The target was the surface-adhesin protein E-like domain-containing protein from Caulobacteraceae.

Target sequence: MRPAAAALIAIATVASSGLASAQSSYLWEELGSSDGMTVSYNPLTVRHTDGQVSFLEKVSFASPVPISNGKKMSYYTVEMTIACAADTYAHANYTVYGGDGDVIPNVQDPTPAGMNPIPPEGAPIAFKAKFCK

Starting nanobody (VHH), numbered sequentially: QVQLVESGGGLVQAGGSLRLSCAASGFDVSVWRMEWYRQAPGKEREGVAALFPGGHGTRYADSVKGRFTISRDNAKNTVYLQMNSLKPEDTAVYYCNVSGGFTSRSSDDYWGQGTQVTVSA

Modelled complex:
């Protein structure tokens, strides 16, 4: 970076390369809470393409969930895709986190591959209501 | 490989009880929302009960509230549906499912084969 361009790029680099903005956090917008679970999504990840919407979802648990490997899950994230007209959704890149924020490896996502019908309750139907007209 | 195996169905008189089992393999039932669905002849598969991870609660269809109880045994990686005060309208094939709560045949690889419950008048 040249000195004069570095002054302009330092402002844009602070904003665009995640300097000051990344320090302020991922923004998680809370969709709702029920039964000790809080569903959130990251608005900066929302993409609308070809009648579909995709975003990063987070599900947080009021009490850490004991799992069979001896660890406790505090939250998970998953990429959600909703096909508004087809009334279907998909999961990708499911990741489980402990209370210290460390990834808990080797927890299988049992969700069937591809697009699945949106159930009558739960996060997918609530996100459909939010993002689909 | 994810598999779900339902058992415990049968023929019972109205007012009777049954306990269904769903033995899971290839994933941890404690991590995921586990659900029971049923399908009567000529009808779409419908949700009956849901069990949220880590004891965060349960949900029931209005038609079964107070009669059915969903539970889990983490050591056996198995989910149960205790069905009491059975009615003829509870006659169906019962399926367990994990996350997503859906009724598509294209997803049958993740549903069990089901267990028949028949309630005679």
């Amino acid at each position: 970076m040249r000195p004069a361009a570095a002054a302009l790029i330092a402002i844009a680099t602070v904003a665009s390369s995640g300097l000051a903005s990344a320090q302020s956090s991922y923004l998680w917008e809370e969709l709702g809470s029920s039964d000790g679970m809080t569903v959130s999504y990251n608005p900066l990840t929302v993409r609308h393409t070809d009648g579909q919407v995709s975003f990063l979802e987070k599900v947080s648990f009021a009490s850490p969930v004991p799992i069979s490997n001896g660890k406790k899950m505090s939250y998970y994230t998953v990429e959600m895709t909703i096909a508004c007209a087809a009334d279907t959704y998909a999961h990708a890149n499911y990741t489980v986190y402990g209370g210290d924020g460390d990834v808990i490896p080797n927890v299988q996502d049992p969700t069937p591959a591809g697009m699945n019908p949106i159930p009558p309750e739960g996060a997918p139907i609530a996100f459909k209501a939010k993002f689909c007209k | 490989q994810v598999q779900l195996v339902e058992s415990g169905g049968g023929l019972v008189q109205a007012g009777g009880s049954l306990r269904l089992s769903c033995a899971a393999s290839g994933f941890d039932v404690s991590v995921w929302r586990m659900e029971w669905y049923r399908q009567a002849p000529g009808k779409e598969r419908e949700g009956v009960a849901a069990l949220f991870p880590g004891g965060h609660g349960t949900r029931y269809a209005d038609s079964v509230k107070g009669r059915f109880t969903i539970s889990r045994d983490n050591a056996k990686n198995t989910v149960y549906l205790q069905m009491n005060s059975l009615k003829p309208e509870d006659t169906a094939v019962y399926y367990c499912n994990v996350s997503g709560g859906f009724t598509s045949r294209s997803s049958d690889d993740y549903w069990g084969q089901g267990t028949q419950v028949t309630v005679s008048a």

All structures and outcomes were computed rather than measured, and experiments might disagree.

## Variant 1: S30R, T103S, Y110R

Combining S30R, T103S and Y110R was predicted to weaken binding relative to the starting design, which remained the incumbent. In CDR1, S30 had hydrogen-bonded to the backbone of target P66. In CDR3, Y110 had rested against target P112, and T103 had grazed target P117. The variant could not be placed reliably, leaving the cause of the loss unresolved.

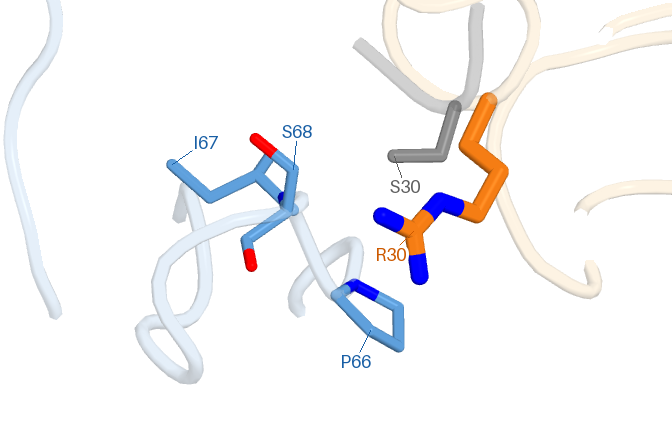
S30R near target P66, I67 and S68, with the old side chain gray, the new one orange and target residues blue. These views use one predicted model apiece and draw its polar contacts as dashes; the text goes by what most predictions agree on, which may be fewer bonds.

## Variant 2: S30Q, G100K, D108G

The variant carrying S30Q, G100K and D108G was predicted to bind more tightly and became the incumbent. Binder Q30 kept the backbone hydrogen bond to target P66 and added packing there. In CDR3, where G100 had made only glancing contact, lysine lay against target H91, formed a salt bridge with D109 and hydrogen-bonded to T111. Binder position 108 went from no stable contact to brushing target P112 and N116.

The pose also shifted, bringing binder F102 against target S33, S34 and M37. Lysine's reach and charge plausibly helped, but its contribution was not isolated.

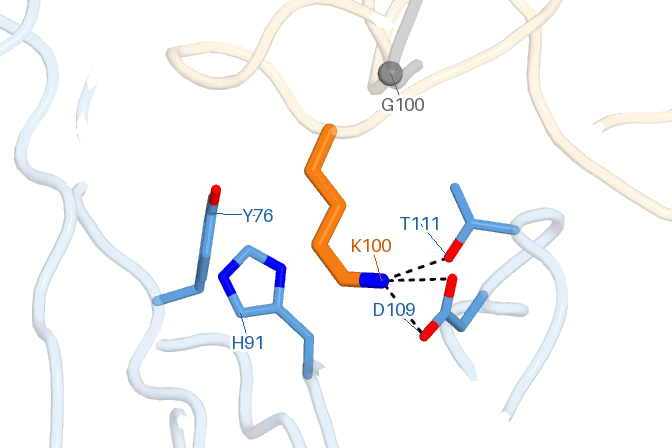
G100K with target Y76, H91, D109 and T111, the old binder superposed on the new pose.

## Variant 3: K100W

K100W alone gave a much poorer predicted binder. It removed the amine that had engaged target D109 and T111, and no dependable pose emerged. The site beside target H91 may accommodate a slender, flexible side chain more readily than a rigid indole.

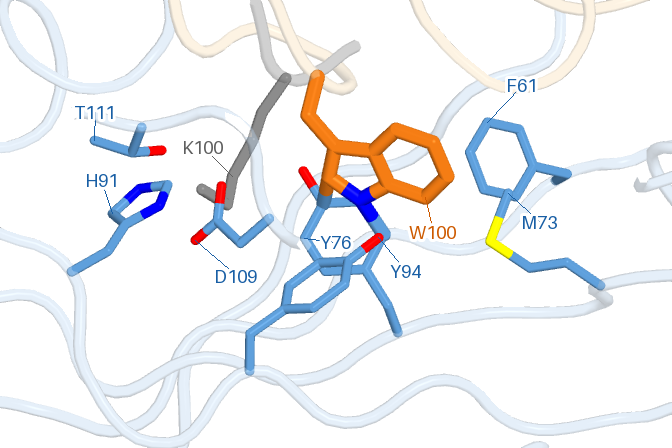
K100W among target residues including Y76, H91, Y94, D109 and T111.

## Variant 4: D28Y

D28Y, in CDR1, was predicted to weaken binding greatly. The aspartate had hydrogen-bonded to both the backbone and the side chain of target S68. The tyrosine's contacts could not be established, but a long phenol probably could not reproduce the geometry of that compact carboxylate.

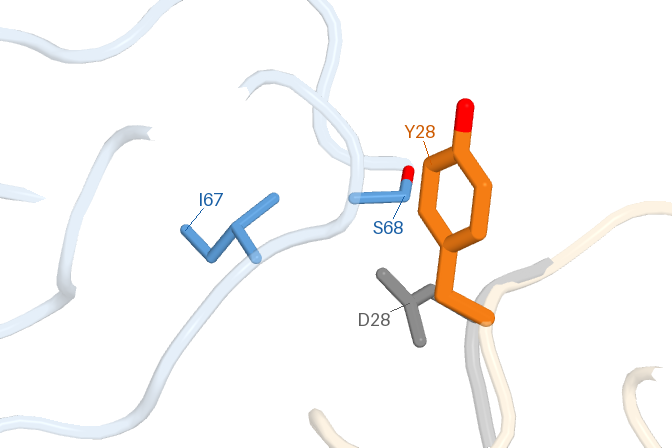
D28Y beside target I67 and S68, the variant superposed on the earlier pose.

## Variant 5: G26D, F27H, K100E

With G26D, F27H and K100E, the nanobody was predicted to bind far more weakly. Binder G26 had skimmed target Q108, and binder F27 had packed against target Q108 and P110. No reliable pose was obtained. Reversing the charge of binder K100 could have turned attraction to target D109 into repulsion, although the more polar CDR1 may also have contributed.

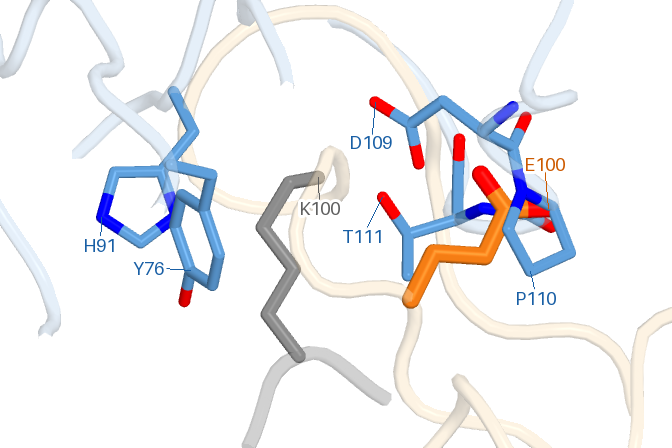
K100E near target H91, D109 and T111, the variant superposed on the earlier pose.

## Variant 6: V31Y, F52K, R105S

V31Y, F52K and R105S together produced a much poorer predicted binder, whose placement was uncertain. In the incumbent, V31 of CDR1 had nestled against target I67 and M73, F52 of CDR2 had covered target D35 and M37, and R105 of CDR3 had hydrogen-bonded to target Y89. Crowding at the valine's hydrophobic site was one possible cause, inseparable here from the other changes.

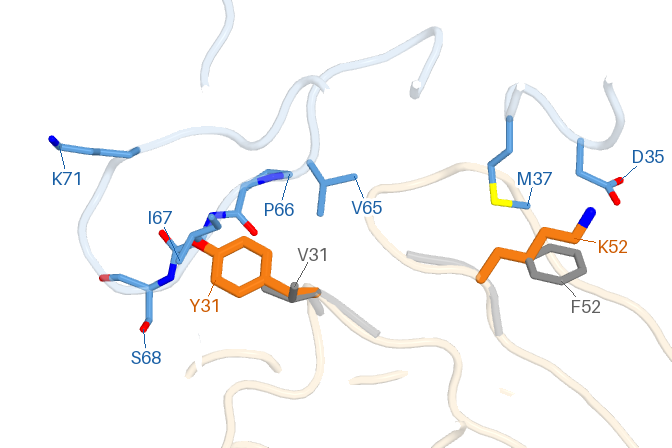
V31Y and F52K near target D35, M37 and V65 to S68, the variant superposed on the earlier pose.

## Variant 7: F52Y, G54Y, V98Y

Introducing F52Y, G54Y and V98Y was predicted to weaken binding sharply. Binder F52 had contacted target D35 and M37, binder G54 had lightly touched target V65 and P66, and binder V98 had leaned on target P110. Every mutation added bulk, so steric interference was plausible, but there was no trustworthy pose to confirm it.

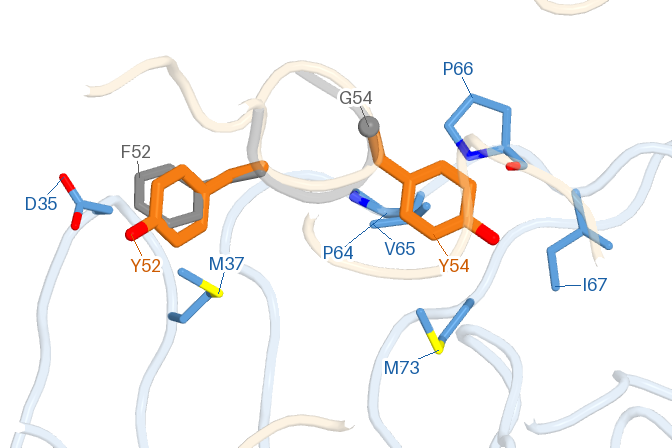
G54Y and F52Y near target D35, M37, V65 and P66, the variant superposed on the earlier pose.

## Variant 8: P53A, K100Y, R105F

The P53A, K100Y and R105F variant was predicted to bind much more weakly, and its contacts were unresolved. Alanine trimmed the CDR2 proline that had fitted against target F61 and V65. The aromatic residues replaced the cationic side chains that had bonded to target D109, T111 and Y89. The result was consistent with K100W, although the tyrosine could not be blamed alone.

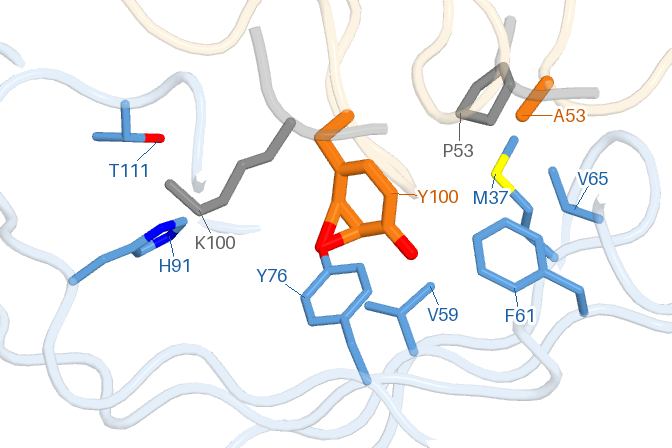
K100Y and P53A with target residues including F61, V65, Y76, H91 and T111.

## Variant 9: G101D

G101D, in CDR3, was predicted to strengthen binding and was carried forward. Glycine had scarcely reached target M37 and Y76, whereas aspartate packed against target Y89, H91 and P124 and hydrogen-bonded to H91.

Neighbouring contacts rearranged. Binder K100 lost its salt bridge to target D109 and its hydrogen bond to T111, but gained packing on target Y89 and a hydrogen bond from its own backbone to H91. Binder V98 reached target T111, while binder F102 left target S33. The new contacts apparently outweighed both these losses and the aspartate's proximity to the like charge of target E57.

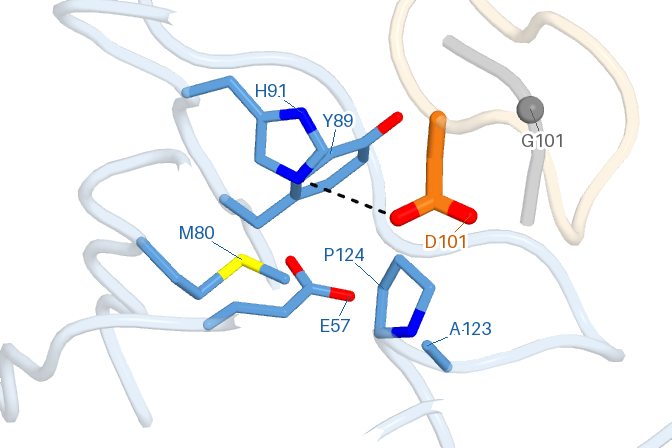
G101D with target E57, Y89, H91 and P124, the old binder superposed on the new pose.

## Variant 10: F27W

F27W gave a far poorer predicted binder than the new incumbent. Like phenylalanine, tryptophan packed against target Q108 and P110, so the local contacts did not explain the result. The losses appeared in CDR3, where K100 no longer packed on target T111 or hydrogen-bonded to N116, and binder S107 lost its hydrogen bond to the target P117 backbone. The larger CDR1 ring may have disturbed that loop indirectly.

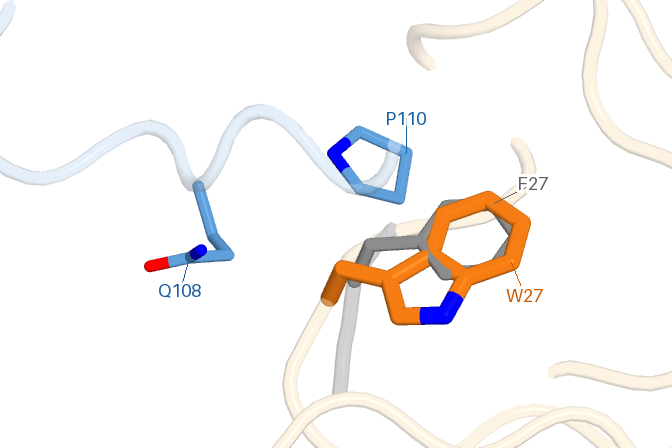
F27W beside target Q108 and P110.

## Variant 11: S107L

S107L left predicted binding about the same and was not retained. This CDR3 serine had packed against target P117 and hydrogen-bonded to its backbone, while leucine made no lasting contact. The serine's interactions therefore seemed dispensable.

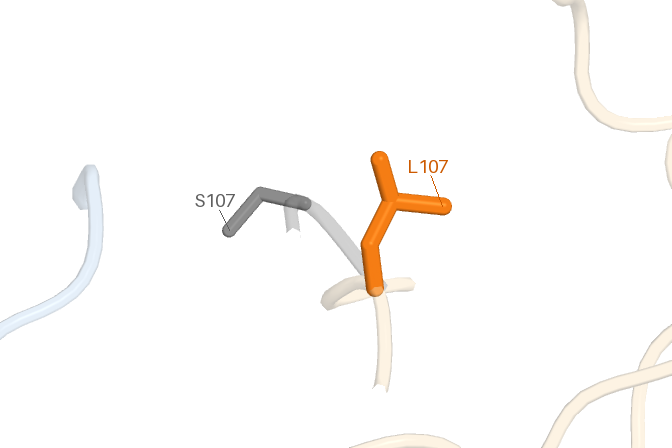
S107L, with the old binder superposed on the new pose and no target residue near enough to draw.

## Variant 12: F52L

The F52L variant was predicted to bind more tightly and became the incumbent. Leucine preserved this CDR2 position's packing against target D35 but gave up contact with M37. A smaller aliphatic side chain may have fitted more comfortably, although the contacts alone did not account for the gain.

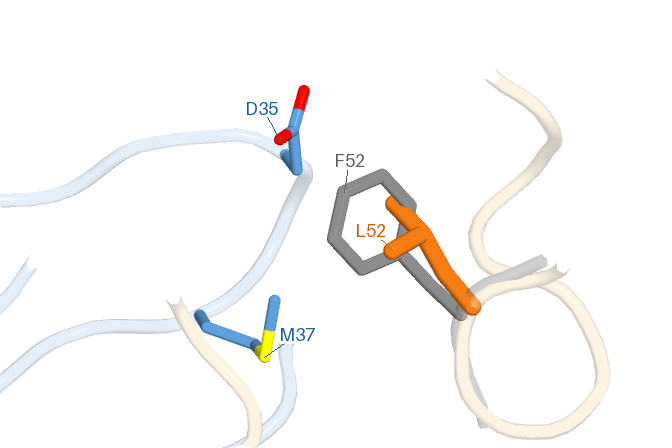
F52L beside target D35 and M37.

## Variant 13: P53M

P53M was predicted to weaken binding severely. Proline had sat against target F61 and V65, and the methionine variant had no well-defined placement. Because methionine is also nonpolar, the result suggested that proline's compact shape, or its restraint of the CDR2 backbone, mattered beyond hydrophobicity.

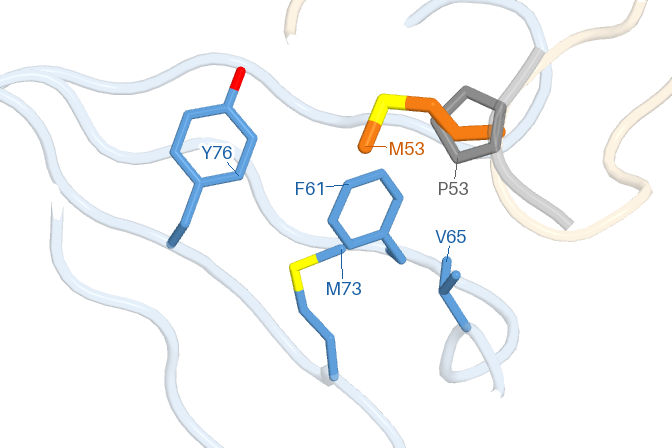
P53M with target F61, V65, M73 and Y76.

## Variant 14: S107M

S107M made little difference to predicted binding, and the incumbent stood. Methionine lost the hydrogen bond to the target P117 backbone but packed against both P117 and P119. Together with S107L, this pointed to a tolerant position.

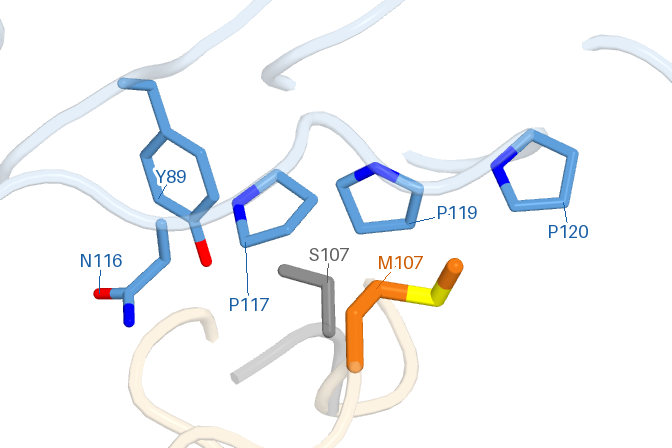
S107M near target Y89, N116, P117, P119 and P120.

## Variant 15: D101H, S104R, G108P

The combination of D101H, S104R and G108P was predicted to bind about as tightly as the incumbent and was not adopted. In a shifted pose, binder residue 101 left target Y89, H91 and P124, instead hydrogen-bonding to target S34 and D35 and packing on D35 and M37. Binder R104 only grazed target P119, where serine had packed, and binder P108 lost glycine's faint contact with target N116 and P117.

Binder W32 exchanged target D109 for Y76, binder P53 and H56 both gained target M37, and binder K100 lost its packing on target Y89 and its backbone hydrogen bond to H91. These gains and losses appeared to cancel.

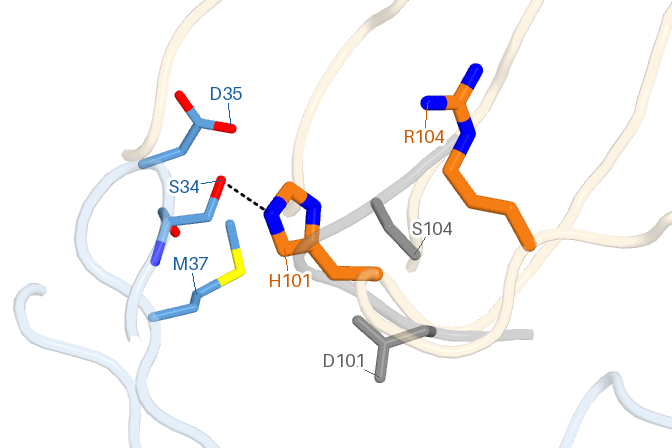
D101H and S104R with target S34, D35 and M37, the old binder superposed on the new pose.

## Final design and target preferences

Variant 12 was the best design overall. It carried S30Q, F52L, G100K, G101D and D108G, had a confidently modelled interface, and was predicted to bind far more tightly than the starting nanobody.

Final sequence: QVQLVESGGGLVQAGGSLRLSCAASGFDVQVWRMEWYRQAPGKEREGVAALLPGGHGTRYADSVKGRFTISRDNAKNTVYLQMNSLKPEDTAVYYCNVSKDFTSRSSGDYWGQGTQVTVSA

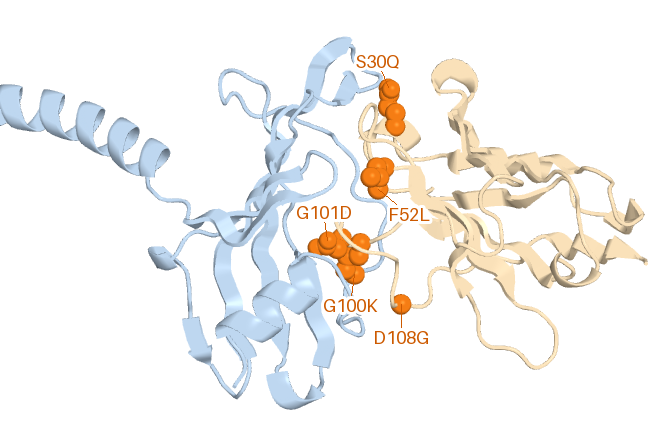
The final complex, with the target pale blue, the binder pale orange and side chains that differ from the start as orange spheres.

The predictions favored a binder that surrounded target P110 with nonpolar side chains, supplied by V2, F27, W32 and V98. Along target P66 to S68, they favored a short hydrogen-bond acceptor at binder position 28, accompanied by polar Q30 and small, hydrophobic V31. In CDR2, the preferred residues were leucine at 52 and proline at 53, the latter against target F61 and V65. Binder H56 bonded to the target S63 backbone and binder R59 paired with target D35, although neither was varied.

In CDR3, the favored arrangement placed a long, flexible lysine at 100 and a hydrogen-bonding aspartate at 101 against target Y89 and H91, with binder F102 among target aromatics F61, Y76 and Y94. Binder position 107 accepted serine, leucine or methionine.

The predictions argued most clearly against tryptophan at binder positions 27 and 100, tyrosine at 28 and methionine at 53. Tyrosine at 31, 54, 98 or 100 and glutamate at 100 were also suspect, but were tested only alongside other mutations.